Scientist: The target is the phosphorelay protein LuxU from Vibrio vulnificus: MELLNQKKIASLTEEIGADNVPVLLEIFLSELESYLKVLCDATYSDKLVYLKDISHALKSSAASFGADALCHFAVEIDTRAKEGDALDETQDVVAMIDRLHQTQQAYLSWQANGF

The starting nanobody, numbered sequentially along its chain, is: EVQLVESGGGVVQPGGSLRLSCAASGFSFGGFPMHWVRQAPGKGPEWVSSISDDGSTTLYADSVKGRFTISRDNSKNTLYLQMNSLRPEDTALYYCARTGLFLPPEFQRFATYDYSSQGTLVTVSS

Structure prediction before any mutation:
């Protein structure tokens, strides 16, 4: 699963205009940063509830921006939560942190290289 | 179980006021921006207002600016919309919605919401 879907990014660009993509992307990256801040906060007590919340929210936002690997992971977490499957605070939270960080870096690299 | 339950709709004369409430449960309310959206009969959804997660930033559609005030109380998990100087064109189904994206007004046509309430009807007529 690719981190970024170039075809979806191209479709977004055509729909909203190339001048608007950087603005919307910065807003999406800000969403990801806010999730990282909470998940990485050692004092936050309900990280599994938060993980469920952001996974559901990310299904639509990540899909819209072509973040396929993040979207796929968010779907997996959301599905496991709805089916009552156990989520592991240390394993699943760490995996989401890693995926969020990888996705941010992929977009920053894409912007720097013109992709 | 995420729930968004709104209340406060009704029939009011032009120039009147209403206060809508949206009670949230089942998610980390204080961790998300919140939004009011309305849908007039026979029309598509129209973004009305947004408020940041901590309440420090509020945004309004031009059509309601100066008349409507969005607010939130994170200790009560409740979102509010104070509607003053109501006009017949404000008649719509009003619902609250959640998304992590805090879009500026000019980009609100790109908004996607992962949860929305069922809506409460506001009718402004003489």
């Amino acid at each position: 699963m690719e981190l970024l879907n170039q075809k979806k990014i191209a479709s977004l660009t055509e729909e909203i205009g190339a001048d608007n993509v950087p603005v919307l992307l910065e807003i999406f990256l800000s969403e990801l940063e806010s999730y990282l801040k909470v998940l990485c906060d050692a004092t936050y007590s309900d990280k599994l509830v938060y993980l469920k919340d952001i996974s559901h929210a990310l299904k639509s936002s990540a899909a819209s921006f072509g973040a396929d690997a993040l979207c796929h992971f968010a779907v997996e977490i959301d599905t496991r939560a709805k089916e009552g499957d156990a989520l592991d605070e240390t394993q699943d939270v760490v995996a989401m942190i890693d995926r969020l960080h990888q996705t941010q870096q992929a977009y920053l690299s894409w912007q720097a290289n013109g992709f | 179980e995420v729930q968004l339950v709104e209340s406060g709709g009704g029939v009011v004369q032009p120039g009147g006021s209403l206060r809508l409430s949206c009670a949230a449960s089942g998610f980390s309310f204080g961790g998300f921006p919140m939004h009011w959206v309305r849908q007039a009969p026979g029309k598509g959804p129209e973004w009305v207002s947004s408020i940041s997660d901590d309440g420090s930033t509020t945004l309004y559609a031009d059509s309601v600016k100066g008349r409507f005030t969005i607010s939130r109380d994170n200790s009560k998990n409740t979102l509010y919309l104070q509607m003053n100087s109501l006009r017949p064109e404000d008649t719509a189904l009003y619902y609250c919605a959640r998304t992590g994206l805090f879009l500026p007004p000019e980009f609100q046509r790109f908004a996607t919401y992962d949860y929305s309430s069922q809506g409460t009807l506001v009718t402004v007529s003489s």

All effects on binding described here, like the structures behind them, are computed predictions and not laboratory measurements.

What does L101V do to the binder?

Colleague: It makes binding far less likely, by the model. The binder's Leu101 nestles among target residues Ile27, Phe28, Glu31, Ser61 and Phe65, whereas the valine variant cannot be placed reliably on LuxU. Valine is shorter and branches nearer the backbone, so it probably cannot fill this largely hydrophobic site. The starting design remains the current lead.

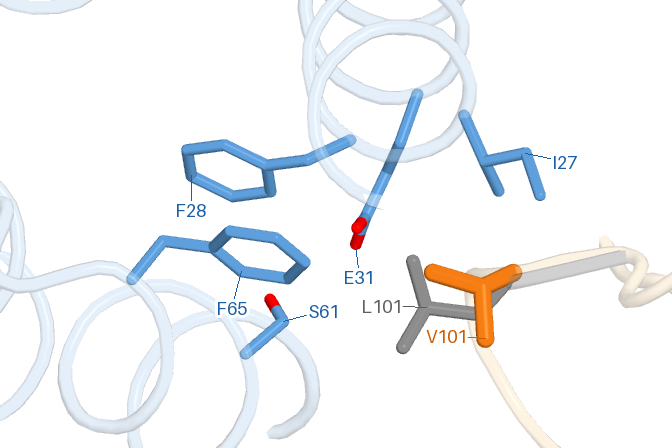
L101V is shown with the old side chain in gray, the new one in orange, and target residues Ile27, Phe28, Glu31, Ser61 and Phe65 in blue. Throughout, dashed lines are the polar contacts of just the one model drawn; a bond that most other predictions lack is treated as absent in the text.

Scientist: What about D114Y?

Colleague: The predicted effect is strongly negative, and the substitution is dropped. The binder's Asp114 lies against the target's His56 and Ala57, hydrogen bonding to the histidine and to the alanine's backbone. With tyrosine, no dependable arrangement of the complex emerges, which suggests that a bulky ring cannot replace the compact carboxylate.

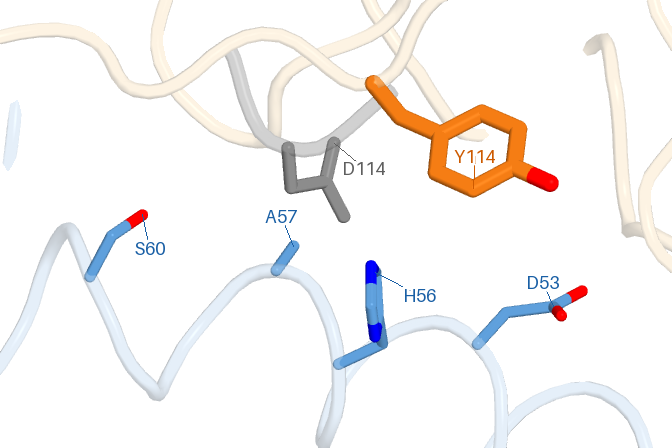
D114Y is shown with target residues Asp53, His56, Ala57 and Ser60.

Scientist: And S28T, G31H and P33A together?

Colleague: That variant is about as likely to bind, by the model, so the current lead stands. In the binder, Thr28 keeps the backbone hydrogen bond to the target's Asp53 but loses serine's side-chain bond. His31 reaches the target's Val38, Tyr44 and Tyr50, where glycine has no stable contact, and position 33 stays out of the interface. The binder's Phe32 and Phe110 lose the target's Ile54 and Leu24, respectively, so gains and losses may cancel.

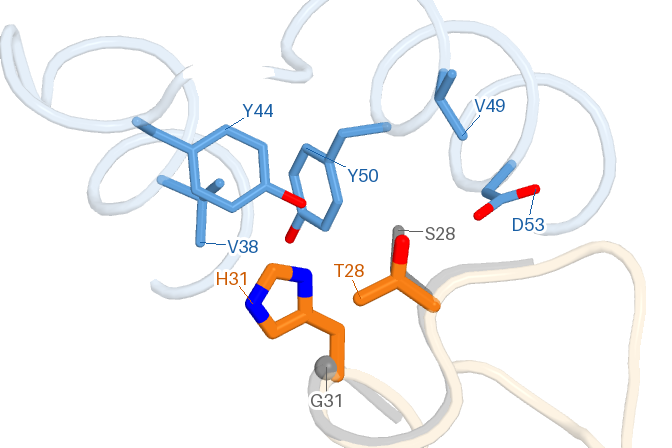
S28T and G31H are shown with target residues Val38, Tyr44, Val49, Tyr50 and Asp53.

Scientist: How does a variant with F107D, D114N and Y115S fare?

Colleague: It is less likely to bind, by the model, and is set aside. Originally the binder's Phe107 rests on the target's Asn20, Val23 and Leu24, while Asp114 and Tyr115 both hydrogen bond to the target's His56. None of the replacements holds a lasting contact, and the nanobody sits differently. Losing both a hydrophobic contact and polar anchors is a plausible cause, but no single substitution can be blamed.

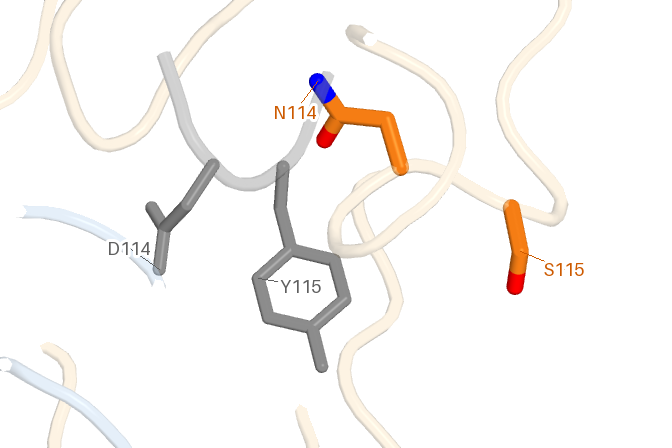
D114N and Y115S are shown with the old binder laid onto the new pose, with no target residue near enough to draw.

Scientist: What happens with F107L and T112D?

Colleague: The predicted effect is negative, so the starting design stays. The binder's Leu107 meets the same target residues as phenylalanine, and position 112 only grazes the target's Ser60 as either threonine or aspartate. The losses lie elsewhere: the binder's Phe110 comes off the target's Leu24, and its Asp114 no longer rests against the target's Ala57. Contacts at the substituted positions do not explain the drop.

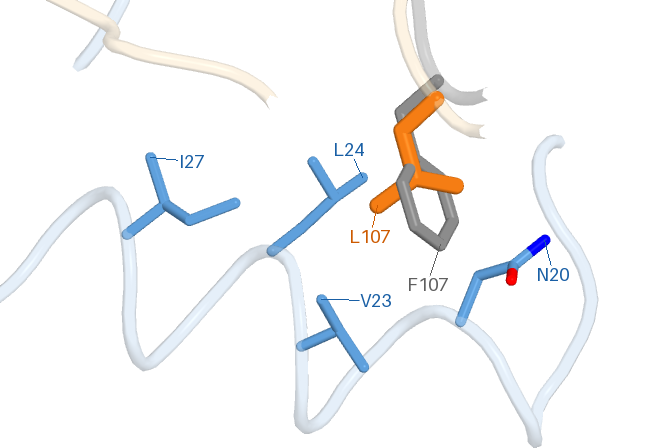
F107L is shown with target residues Asn20, Val23, Leu24 and Ile27.

Scientist: And G31L, F107L and T112D?

Colleague: This variant is more likely to bind, by the model, and becomes the current lead with all three substitutions. Unlike glycine, the binder's Leu31 settles against the target's Val38, Tyr44 and Tyr50, although the neighbouring binder residue Phe32 loses the target's Ile54. Positions 107 and 112 behave as in the previous variant. Since only G31L separates the two, it earns the credit, probably by covering that nonpolar, aromatic patch.

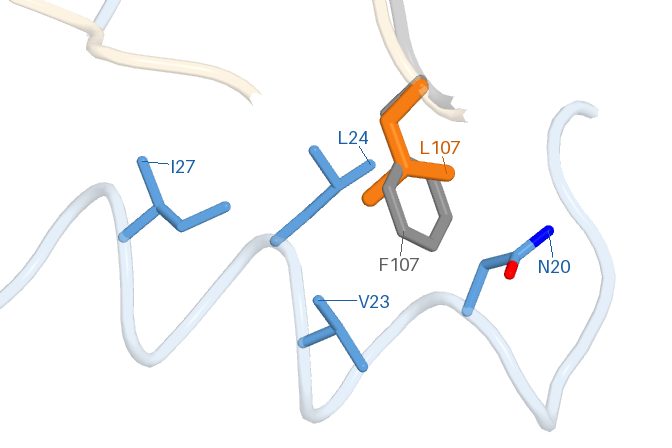
F107L is shown in this variant beside target residues Asn20, Val23, Leu24 and Ile27.

Scientist: What do G30R and R109G do on top of that?

Colleague: Their predicted effect is slightly positive, and both join the current lead. The binder's Arg30 brushes the target's Tyr44, which glycine does not, while Gly109 gives up arginine's faint contact with the target's Asn20. The binder's Phe110 trades Ile16 on the target for Leu12 and Ser64, and its Leu101 picks up the target's Phe65. The loop may seat a little better, but the two substitutions cannot be separated.

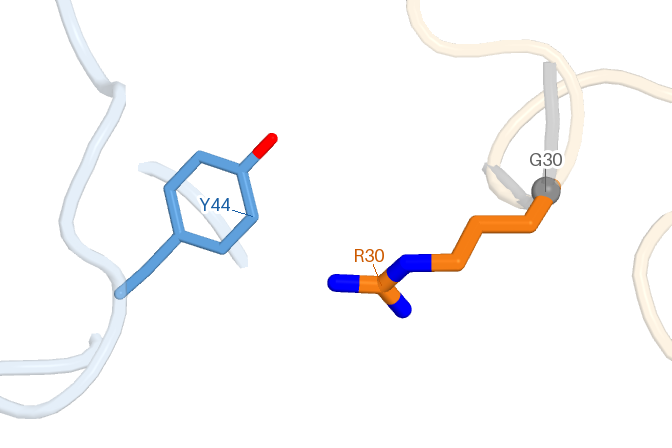
G30R is shown with the target's Tyr44.

Scientist: How about S28T with D112E?

Colleague: The predicted effect is roughly neutral, and neither is kept. The binder's Thr28 preserves serine's hydrogen bonds to the target's Asp53, and the longer Glu112 skims the target's Ser64 as well as Ser60. The binder's Phe110 regains the target's Ile16 but loses Leu12 and Leu24, and its Leu101 loses the target's Phe65, with little apparent consequence.

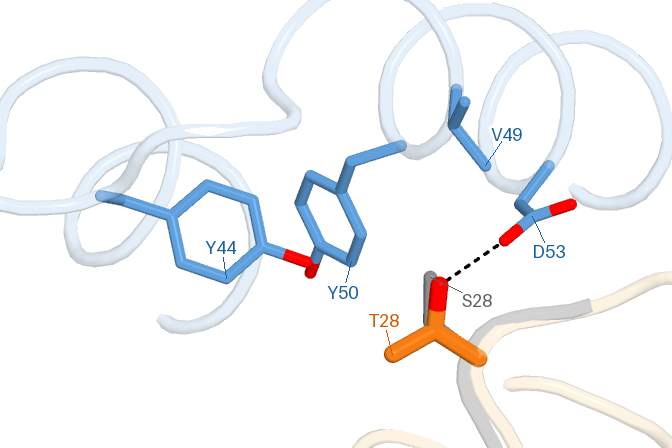
S28T is shown with target residues Tyr44, Val49, Tyr50 and Asp53.

Scientist: What does D114H do?

Colleague: Binding becomes far less likely, by the model, so aspartate stays. The binder's His114 leaves the target's His56 and Ala57 to hydrogen bond with Ser60, and the nanobody shifts. Binder residues Leu31 and Phe32 gain contacts with the target's Tyr50, but Ser28 and Arg98 lose their hydrogen bonds to the target's Asp53. Together with D114Y, this suggests that Asp114 keeps the wider interface aligned.

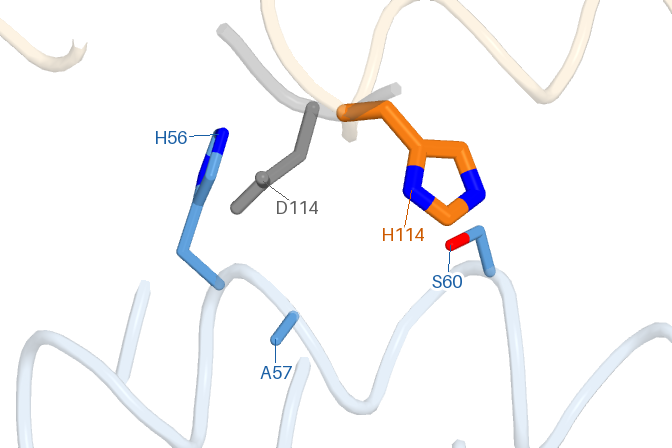
D114H is shown with target residues His56, Ala57 and Ser60.

Scientist: And L107F?

Colleague: The predicted effect is positive, and phenylalanine returns in the new current lead. Both side chains touch the target's Asn20, Val23 and Leu24, but the broad ring may cover that helix face more fully. Elsewhere, the binder's Asp112 gains a backbone hydrogen bond to the target's Ser60, while its Tyr115 loses the bond to the target's His56.

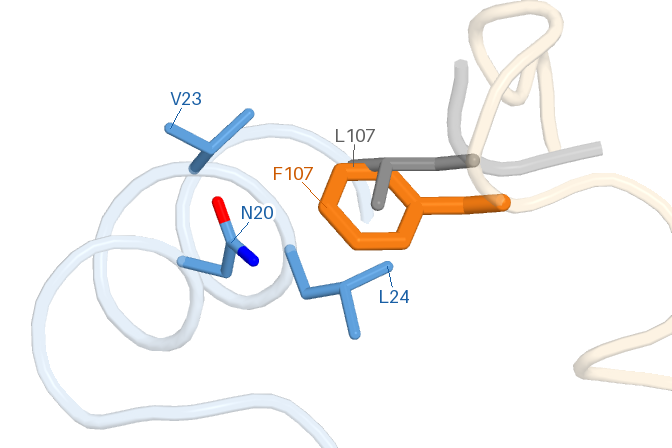
L107F is shown with target residues Asn20, Val23 and Leu24.

Scientist: What comes of R30G, L31G and D112T?

Colleague: A strongly negative predicted effect, which leaves the current lead in place. The binder's Gly31 retains only a trace of contact with Tyr50 in the target patch that leucine covers. Gly30 loses arginine's light touch on the target's Tyr44, and Thr112 lacks the backbone bond to the target's Ser60. New contacts, including the binder's Phe32 with the target's Tyr35, evidently do not compensate. This variant alone cannot apportion the loss.

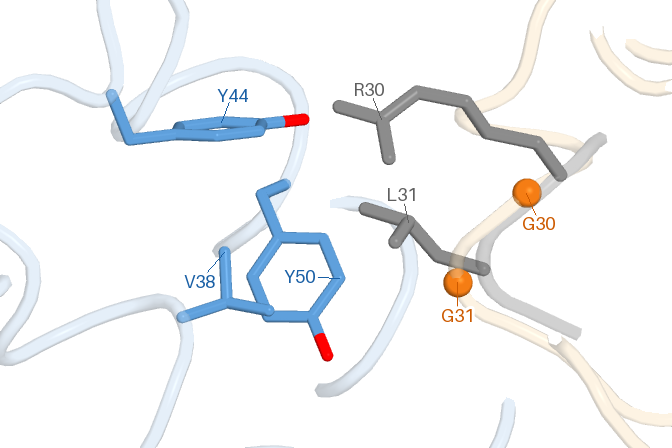
L31G and R30G are shown with target residues Val38, Tyr44 and Tyr50.

Scientist: How does L31M compare?

Colleague: It is less likely to bind, by the model, and leucine is retained. The binder's Met31 still meets the target's Val38 and Tyr50 but misses Tyr44, and its Phe32 loses the target's Ile54. Hydrophobicity alone seems insufficient, and branched leucine may fit the patch better than flexible methionine.

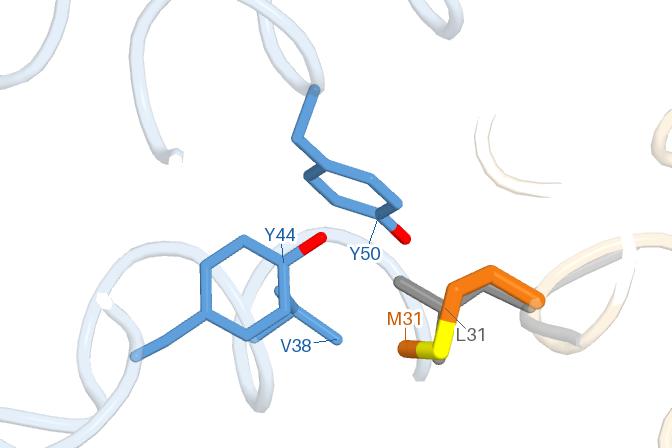
L31M is shown with target residues Val38, Tyr44 and Tyr50.

Scientist: And L31G alone?

Colleague: By the model, that variant is far less likely to bind, and it is discarded. Without a side chain, binder position 31 loses the target's Val38 and Tyr44 and hardly reaches Tyr50. Its neighbours gain some contacts, but the binder's Leu101 loses the target's Glu31, and its Asp112 loses the bond to the target's Ser60. Removing leucine could thus by itself account for the large drop with R30G, L31G and D112T.

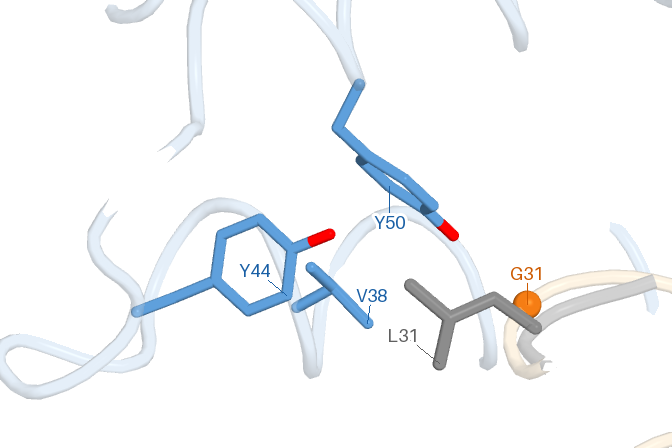
L31G is shown with target residues Val38, Tyr44 and Tyr50.

Scientist: What about L31H, G109R and D112E?

Colleague: Their predicted effect is negative, so none is carried forward. In the binder, His31 touches the same patch as leucine, position 109 remains unengaged, and Glu112 exchanges the backbone bond for glancing contacts with the target's Ser60 and Ser64. The binder's Phe110 moves from target residues Leu12, Leu24 and Ser64 to Glu15 and Ile16. Either that movement or histidine's greater polarity could contribute.

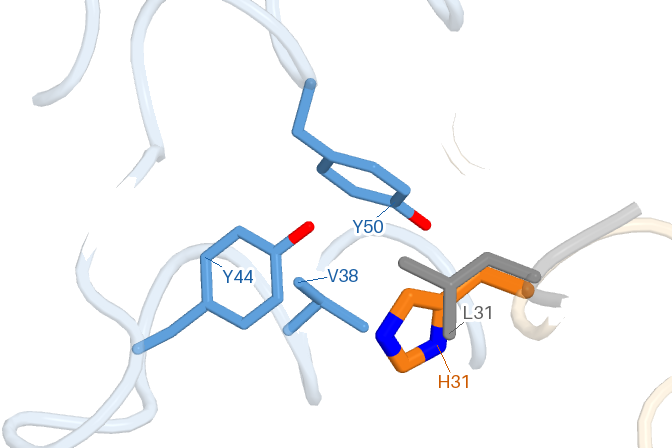
L31H is shown with target residues Val38, Tyr44 and Tyr50.

Scientist: And L31H, L101I and D112E?

Colleague: This combination is less likely to bind, by the model, and the current lead holds. The binder's His31 and Glu112 behave as just described. Its Ile101 keeps the target's Ile27, Phe28 and Phe65 but loses Glu31 and Ser61, while its Leu103 and Phe110 lose the target's Ile27 and Leu24, respectively. Like valine, isoleucine branches near the backbone and may fit poorly, though its effect is not isolated here.

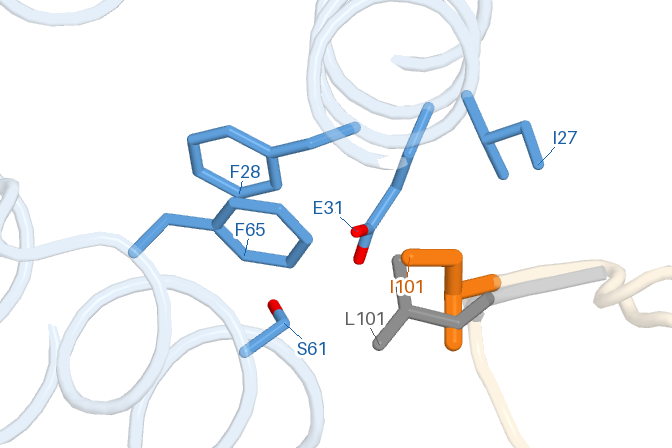
L101I is shown with target residues Ile27, Phe28, Glu31, Ser61 and Phe65.

Scientist: What do L31H, F110L and D112L give?

Colleague: The predicted effect is negative, and they are not adopted. The binder's Phe110 spans the target's Leu12, Leu24, Ser64 and Phe65, whereas Leu110 reaches only Leu24. In the binder, His31 again occupies leucine's patch, and Leu112 leans on the target's Ser60 without the backbone bond. A salt bridge appears between the binder's Arg98 and the target's Asp53, but apparently does not offset the losses. The missing ring may matter, although all three of these recent variants share His31 and lack Asp112.

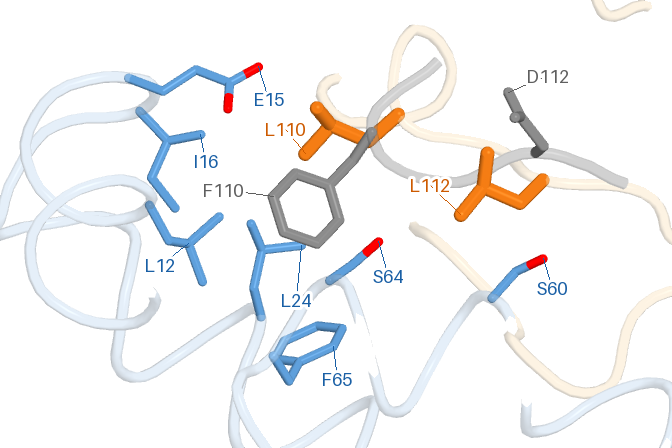
F110L and D112L are shown with target residues including Leu12, Leu24, Ser60, Ser64 and Phe65.

Scientist: Which design is best overall?

Colleague: The one carrying G30R, G31L, R109G and T112D. By the model, it is far more likely to bind than the starting nanobody, and its interface is predicted with confidence. Its sequence is: EVQLVESGGGVVQPGGSLRLSCAASGFSFRLFPMHWVRQAPGKGPEWVSSISDDGSTTLYADSVKGRFTISRDNSKNTLYLQMNSLRPEDTALYYCARTGLFLPPEFQGFADYDYSSQGTLVTVSS

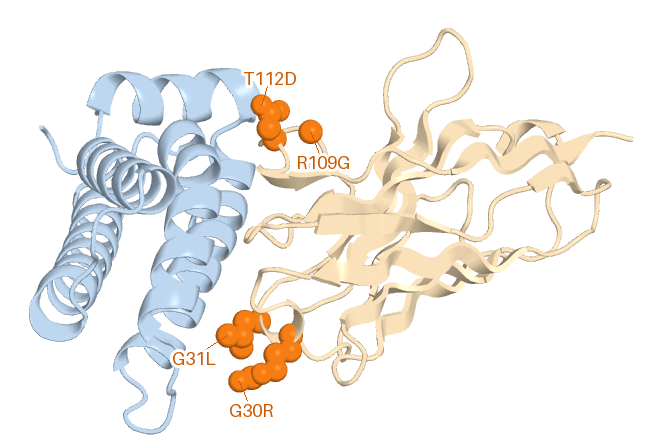
The final complex is shown with the target in pale blue, the binder in pale orange, and side chains that differ from the start as orange spheres.

Scientist: So what does LuxU want from a binder?

Colleague: The predictions favor well-fitted hydrophobic side chains around a polar anchor. Single substitutions support the binder's Leu31 on the target's Val38, Tyr44 and Tyr50, its Leu101 by the target's Ile27, Phe28 and Phe65, and its Phe107 over the target's Asn20, Val23 and Leu24. They also support the binder's Asp114 as the anchor at the target's His56 and Ala57.

Less direct evidence favors keeping the binder's Phe110 and the hydrogen bonds from its Ser28 and Arg98 to the target's Asp53. The separate contributions of binder residues Arg30, Gly109 and Asp112 remain unresolved.

The predictions argue most strongly against glycine at binder position 31, valine at 101, and tyrosine or histidine at 114. They also disfavor methionine at 31 and leucine at 107, so shape appears to matter even among hydrophobic side chains.